The binder covers a surface of endoribonuclease YbeY from Acidobacteriota where a helix lies beside several strands, presenting a mix of hydrophobic, polar and charged side chains.

Target sequence: MRAHDVQIKWERRPSSPAAAHLRYAVAGVLESLDSPPSEVHILVTDDQRIRELNRQYRQIDEATDVLSFPDGDELPDGRILLGQLVISRDMARVQADRAGHGEIRELEELTVHGVLHLMGYDHAQDHGEMDELELKLRRDVLR

Starting design, a 64-residue minibinder: MELPEELKEYLASGLGMTEEEFEAWFQEALERMVGPVDPDDPESRRAFRRLVMEALWLAFDRQQ

The two are predicted to dock like this:
């Protein structure tokens, strides 16, 4: 069976058990949406780095929780590189505390959100359809 | 098309280059991707973004 592939790198920190959770979350979303075999890259960084990227590509000089960078090229093994997610671990920690759940759960939720953007969903152009799908995926995939 | 100075410093350091070496490498790589670079061409902008992401990807593992 051709599986989806997820590559994750963590700035300044060794990888944690979270990597397996994030891989599972990505695979679950892609399977639920019947995506062709795909690859996703995730960079987990801090508020400073994501702020610089947000300024560079969206002209917003502020930190944010996740940025999505769609790609679409076919890789040598036939998978489609959906693109890259960049996640602020700093923001994830703050949001996890406020939501009353652990950091890994927050990273999973941000990953679901980001993958939907890589697949072309966009909050600004729908009538809440992405929000409804995202909530369904959180219930179905992240349990 | 320019990188913010702080990001350029970060990437150059992470790749083991001076900023001057990084700038030369980045420009040469971008030209290999798209030929003559045109800031108004969407393909040039996409290539620029993709190259920045690749450089970040390579820089992230230097402390592992």

All structures and binding effects here are computed, not measured. Each mutant is built on and compared with the incumbent, the best design so far.

## Mutant 1: E6P

Problem: Does E6P compromise predicted binding relative to the starting design?

Solution: No, it roughly matches it, and the starting design stays. Glu6, in the binder's first helix, only grazes target Glu52, and proline merely brushes target Arg49 and Glu52. There seems to be little to lose here.

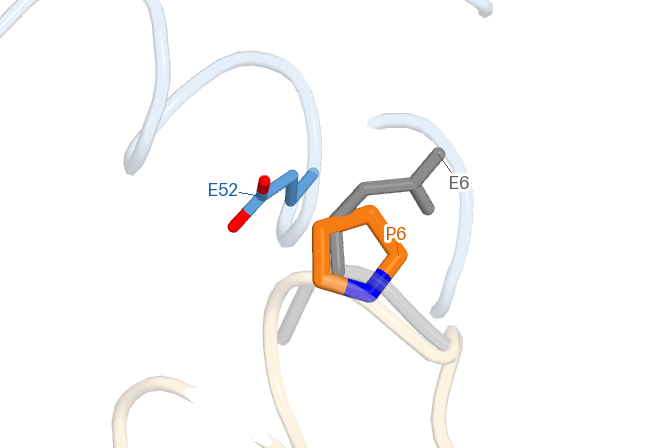
E6P is shown beside target Glu52, with the old side chain gray, the new one orange and the target blue. Here and below, any dashes link polar atoms that lie close in one sampled model; the description keeps to bonds found in a majority of the models.

## Mutant 2: D61E

Problem: Can I order D61E without worrying about losing binding?

Solution: Yes, binding is predicted to improve, and this mutant becomes the incumbent. In the binder's third helix, Asp61 rests against target Lys9 and forms a salt bridge with it. The longer glutamate keeps the packing but not the bridge, and binder Trp57 loses its backbone hydrogen bond to that lysine. These contacts do not explain the gain.

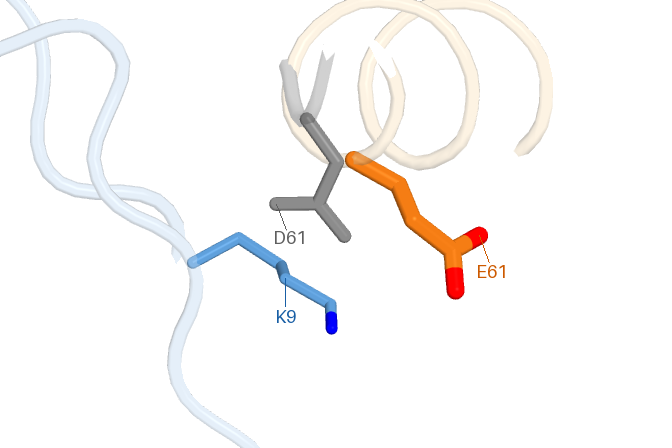
D61E is shown with target Lys9.

## Mutant 3: L3V

Problem: Would you expect L3V to loosen this binder's hold on the target?

Solution: Yes, the modelled hold loosens, so leucine stays. Neither side chain makes lasting contact with the target from this binder loop position. The cause may be indirect, perhaps a change in the loop's shape.

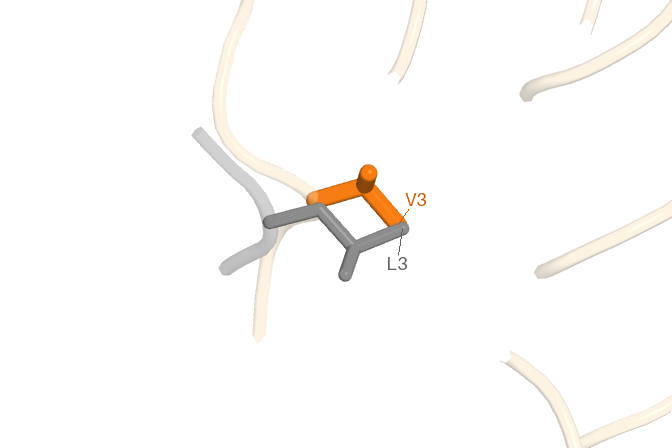
L3V is shown with no target residue near enough to draw.

## Mutant 4: F60V

Problem: Is F60V deleterious to binding of the target?

Solution: Yes, it is predicted to be, and it is dropped. Phe60, in the binder's third helix, spreads over target Lys9, Trp10, Glu11, Leu43 and Thr45, of which valine reaches only Lys9 and Leu43. Binder Trp57 picks up target Ile42, while binder Met53 leaves target Leu53. Valine is probably too small to cover this patch.

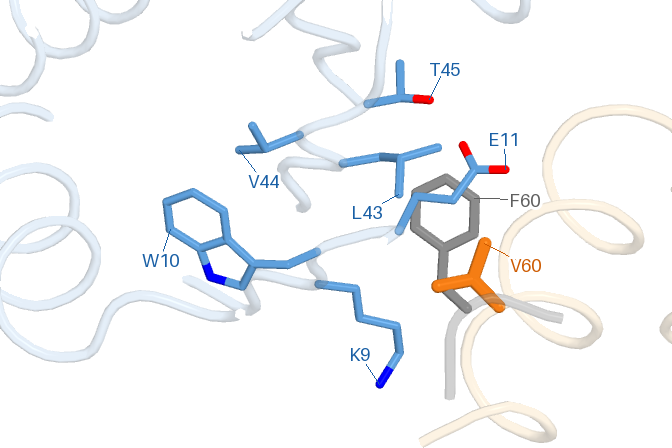
F60V is shown among target Lys9, Trp10, Glu11, Leu43, Val44 and Thr45.

## Mutant 5: P4I

Problem: If we introduce P4I, should we expect the binder to improve?

Solution: Yes, a large improvement is expected, and P4I joins D61E in the incumbent. Binder Pro4, in the opening loop, lies against target Gln56 alone. Isoleucine extends to Glu52 and Arg55 of the target helix and adds a backbone hydrogen bond to Gln56.

Binder Glu2 also gains a backbone hydrogen bond to that glutamine, and binder Glu6 and Leu7 settle onto target Glu52, though binder Met53 leaves target Leu53. A larger side chain and a backbone freed from proline's ring plausibly let the whole segment fit more closely.

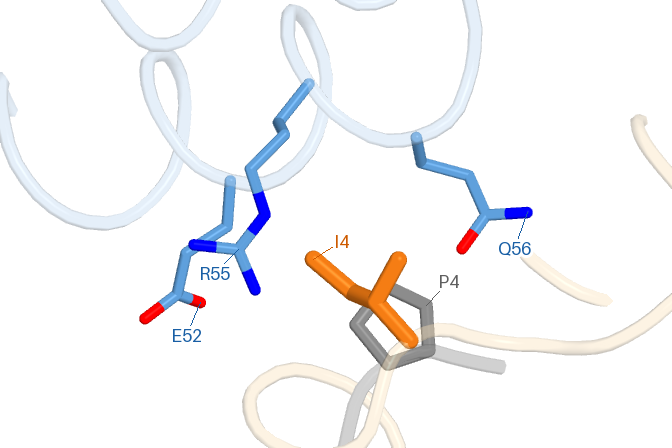
P4I is shown with target Glu52, Arg55 and Gln56.

## Mutant 6: R46P

Problem: Does R46P compromise binding relative to the incumbent?

Solution: Yes, predicted binding suffers, and the edit is discarded. Arg46, in the binder's third helix, forms salt bridges with target Asp71 and Asp73. Proline makes no persistent contact, and binder Trp57 slips off target Ile8. Lost charge pairing is a likely cause, and proline may also disturb the helix.

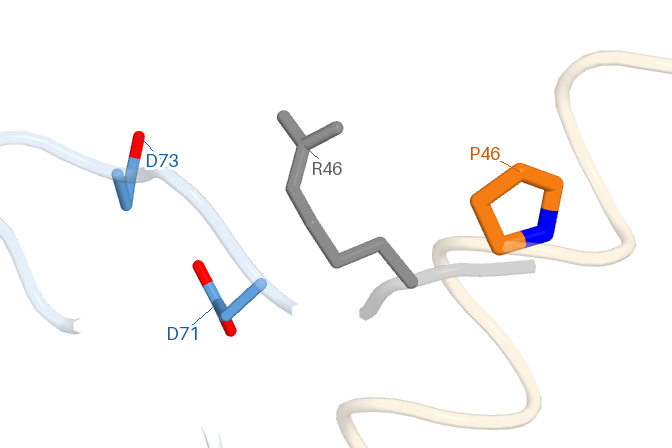
R46P is shown with target Asp71 and Asp73.

## Mutant 7: Y10S

Problem: Can I order Y10S without fear of weaker binding?

Solution: No, computed binding drops, so tyrosine stays. Tyr10, in the binder's first helix, leans on target Glu11 and Arg49 and hydrogen-bonds to the former. Serine instead hydrogen-bonds to target Arg49 and Glu52, while binder Ile4 and Leu7 lose their packing on that glutamate. The new bonds, even with binder Arg50 now against target Asp73, apparently cannot replace the lost packing.

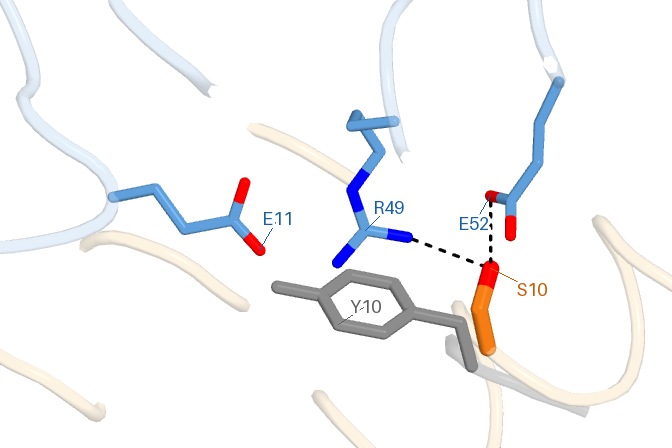
Y10S is shown with target Glu11, Arg49 and Glu52.

## Mutant 8: R49E

Problem: Would you expect R49E to loosen the binder's hold?

Solution: Yes, it loosens in the prediction, and the incumbent stands. The binder's Arg49, in its third helix, lies against target Tyr57 and Phe69 and hydrogen-bonds to the backbone of target Pro70. Glutamate keeps the aromatic neighbours but cannot donate that bond. Its negative charge may also be unwelcome near target Asp71 and Asp73.

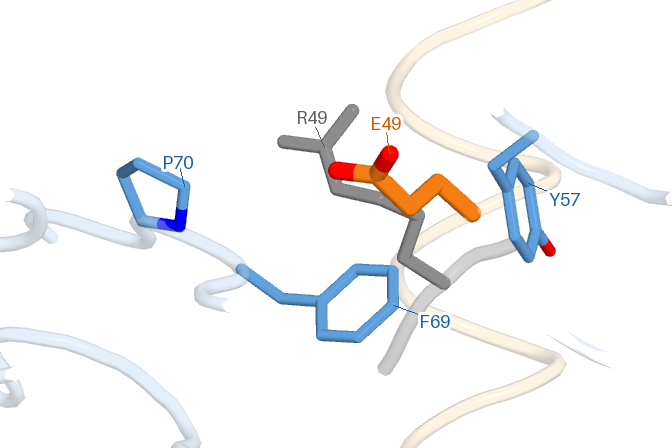
R49E is shown with target Tyr57, Phe69 and Pro70.

## Mutant 9: F60H

Problem: Is F60H deleterious to binding?

Solution: Yes, the predicted loss is large, and phenylalanine stays. Histidine touches target Glu11 and Leu43 and hydrogen-bonds to the glutamate, but gives up target Lys9, Trp10 and Thr45. Binder Trp57 again picks up target Ile42. Taken with F60V, this suggests that the site favors a side chain that is both broad and nonpolar.

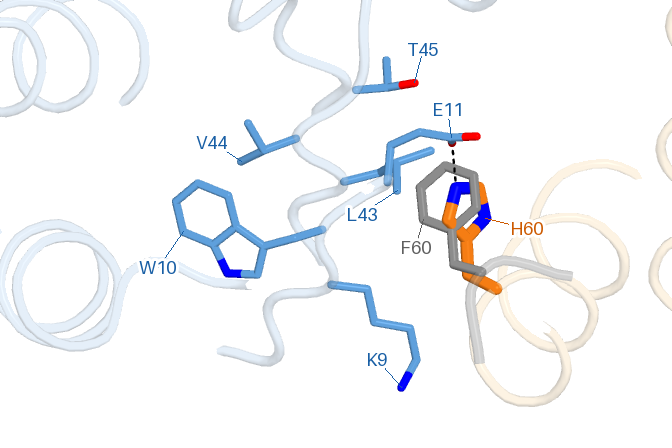
F60H is shown among target Lys9, Trp10, Glu11, Leu43, Val44 and Thr45.

## Mutant 10: F48I

Problem: If we introduce F48I, should we expect a better binder?

Solution: No, expect a decline, so the edit is left behind. Phe48, in the binder's third helix, only skims target Gln56 and Tyr57, and isoleucine skims just the tyrosine. Such faint contacts do not readily account for the loss.

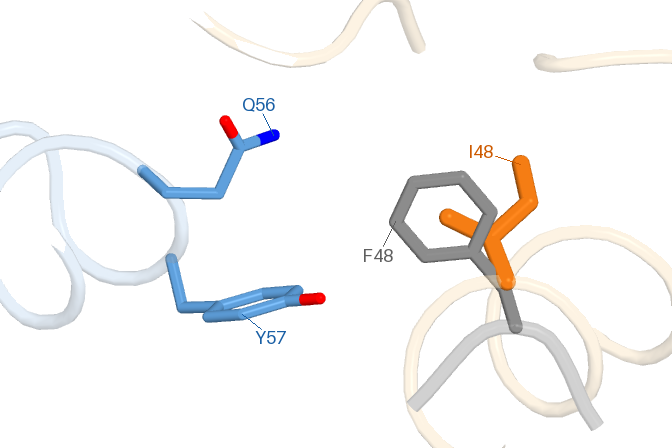
F48I is shown with target Gln56 and Tyr57.

## Mutant 11: L56V

Problem: Does L56V compromise binding compared with the incumbent?

Solution: Yes, predicted binding falls sharply, and leucine is retained. From the binder's third helix, Leu56 spans Leu43 on a target strand and Arg49 and Leu53 on the target helix. Valine keeps only the strand contact, although binder Val52 gains target Tyr57. Leucine's extra reach probably matters, and valine is also less suited to a helix.

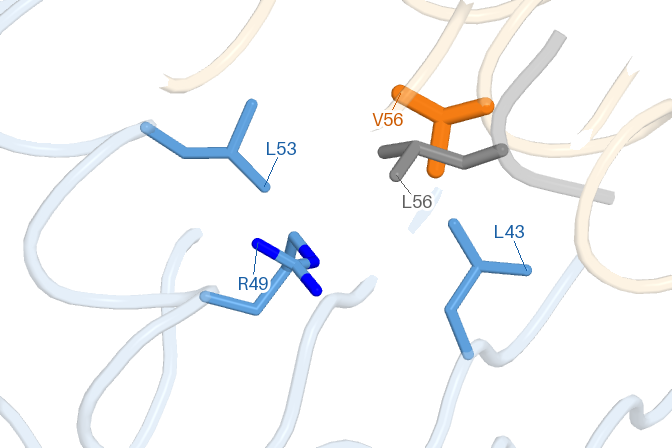
L56V is shown with target Leu43, Arg49 and Leu53.

## Mutant 12: R46K+M53F

Problem: Can I order R46K+M53F without worrying about losing binding?

Solution: Yes, binding is expected to improve, and both third-helix edits enter the incumbent. Binder Phe53 keeps methionine's contacts with target Phe69 and Gln84 and adds target Leu43 and Val86. Binder Lys46 packs and pairs with target Asp73 but lacks arginine's bridge to target Asp71.

Elsewhere, binder Glu43 comes near the like-charged target Asp73, and binder Glu61 leaves target Lys9. Fuller hydrophobic packing may outweigh these costs, but neither edit is tested alone, so neither can take the credit.

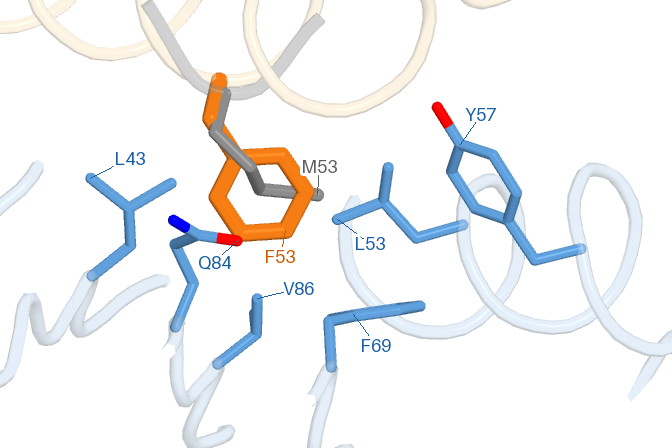
M53F is shown among target Leu43, Leu53, Tyr57, Phe69, Gln84 and Val86.

## Mutant 13: L3S

Problem: Would you expect L3S to loosen the hold on the target?

Solution: Yes, the modelled hold loosens greatly, and the edit is dropped. Binder Leu3 only brushes target Gln56. Serine makes a backbone hydrogen bond there, but binder Glu2 loses its own, and binder Ile4 comes away from target Glu52 and Arg55. A small polar residue seems to rearrange the loop at its neighbours' expense.

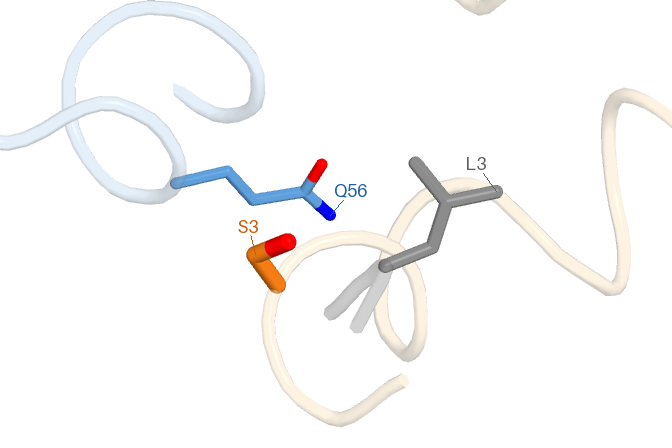
L3S is shown with target Gln56.

## Mutant 14: F48M+L56P

Problem: Is F48M+L56P deleterious to binding?

Solution: Yes, it is predicted to be strongly deleterious, and neither edit is kept. Binder Phe48 now rests on target Tyr57, which methionine only grazes. Binder Pro56 abandons target Leu43 and Leu53 and scarcely reaches target Arg49.

Binder Trp57 and Phe60 also lose some strand contacts, despite new polar links from binder Val52 to target Arg49 and from binder Glu54 to target Lys9. Proline may distort the helix, but the edits' effects cannot be separated.

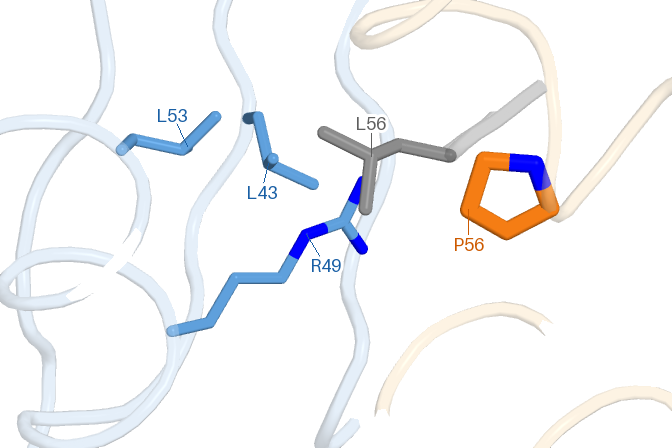
L56P is shown with target Leu43, Arg49 and Leu53.

## Mutant 15: L3V

Problem: If we introduce L3V into the present incumbent, should we expect improvement?

Solution: No, expect no meaningful change, and leucine stays. Valine, like leucine, lightly touches target Gln56. Binder Phe48 gains contact with that glutamine, while binder Leu7 loses both it and target Leu53. The same edit fares worse in mutant 3, so its cost appears to depend on the surrounding sequence.

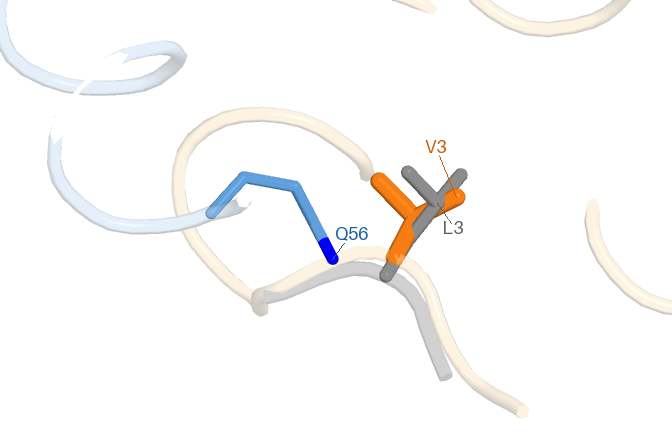
L3V is shown with target Gln56.

## Mutant 16: E5P

Problem: Does E5P compromise binding relative to the incumbent?

Solution: No, predicted binding is about equal, and the incumbent stands. Binder Glu5 has no stable target contact, and proline just grazes target Arg55. The position lies at the start of the first helix, where proline is often tolerated.

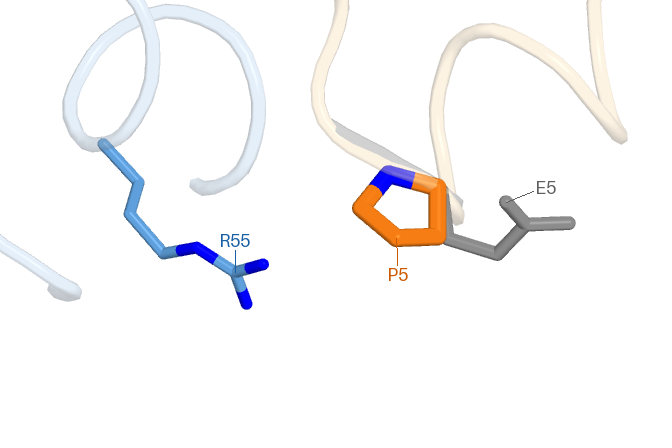
E5P is shown with target Arg55.

## Mutant 17: A29N

Problem: Can I order A29N without risking binding?

Solution: Yes, computed binding holds steady, though the edit is not adopted. Neither alanine nor asparagine engages the target from this position in the binder's second helix, which probably explains the indifference.

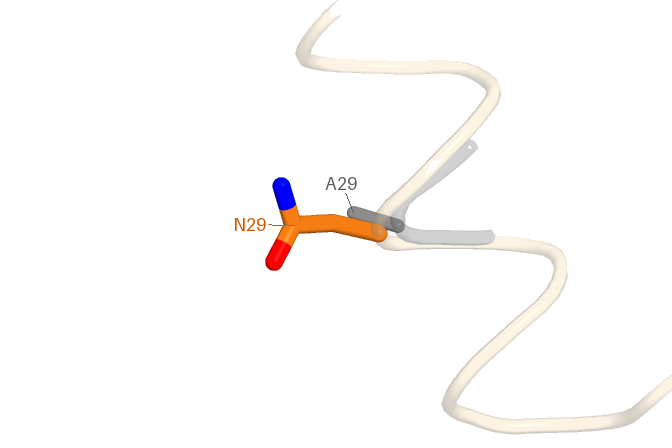
A29N is shown with no target residue close enough to draw.

## Mutant 18: E6R

Problem: Would you expect E6R to loosen the binder's grip?

Solution: Yes, the predicted grip loosens, so glutamate stays. Binder Glu6 now lies against target Glu52 and forms a salt bridge with target Arg55. Arginine pairs with target Glu52 instead, and binder Leu7 loses target Glu52, Leu53 and Gln56. Since E6P is neutral before this segment gains those contacts, the cost may lie in disturbing the closer fit.

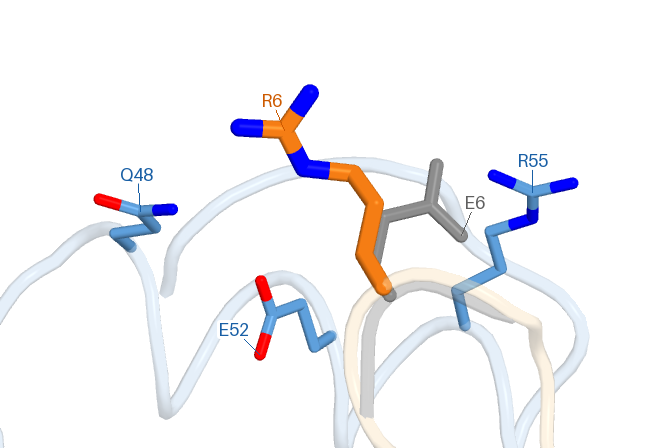
E6R is shown with target Gln48, Glu52 and Arg55.

## Mutant 19: F48Q+F60K

Problem: Is F48Q+F60K deleterious to binding of the target?

Solution: Yes, it is computed to be, and the incumbent is unchanged. Binder Gln48 trades packing on target Tyr57 for a hydrogen bond, and Lys60 keeps none of phenylalanine's contacts. Backbone hydrogen bonds appear to target Lys9 and Asp71, but binder Phe53 and Leu56 leave target Leu43, and binder Ile4 stops packing against target Gln56. Lost nonpolar contact is a plausible cause, with each edit's share unknown.

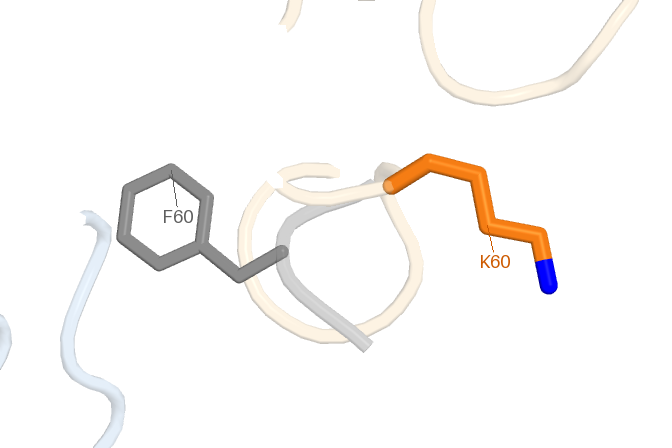
F60K is shown with the old binder laid onto the new pose and no target residue close enough to draw.

## The resulting design

The best design overall carries P4I+R46K+M53F+D61E. It is predicted to be far better than the start, with a confidently modelled interface.

Final sequence: MELIEELKEYLASGLGMTEEEFEAWFQEALERMVGPVDPDDPESRKAFRRLVFEALWLAFERQQ

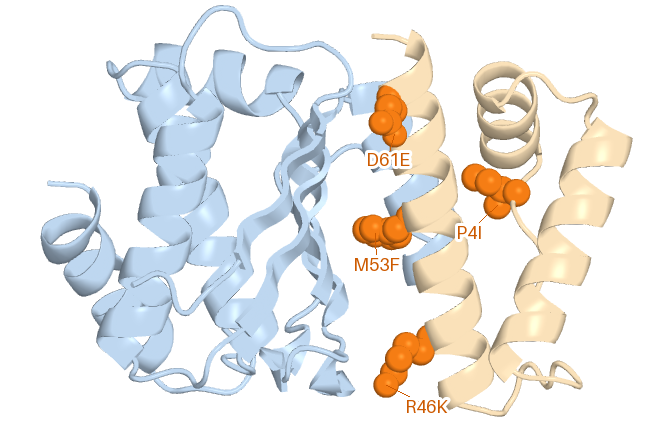
The final complex is shown with the target pale blue, the binder pale orange and the side chains that differ from the start as orange spheres.

The predictions favor a binder whose third helix lays large hydrophobic side chains around target Leu43: leucine at 56, which also reaches the target helix, and phenylalanine at 60. Binder Trp57 and Phe53 extend this surface, though the first is never edited and the second arrives only alongside Lys46. Toward target Asp71 and Asp73, they favor positive side chains: lysine or arginine at binder position 46, and arginine at 49 to bond to the target backbone, with the untested binder Arg50 adding salt bridges.

Along the target helix, they favor binder Ile4, supported by a nonpolar residue at 3, Glu6, Tyr10 and Phe48. Glutamate is preferred to aspartate at 61, for unclear reasons. They disfavor smaller or polar replacements at binder positions 10, 56 and 60, serine at 3, proline at 46 and probably 56, and charge reversal at 6 or 49. On this surface, trading close packing for a new hydrogen bond is repeatedly predicted to weaken binding.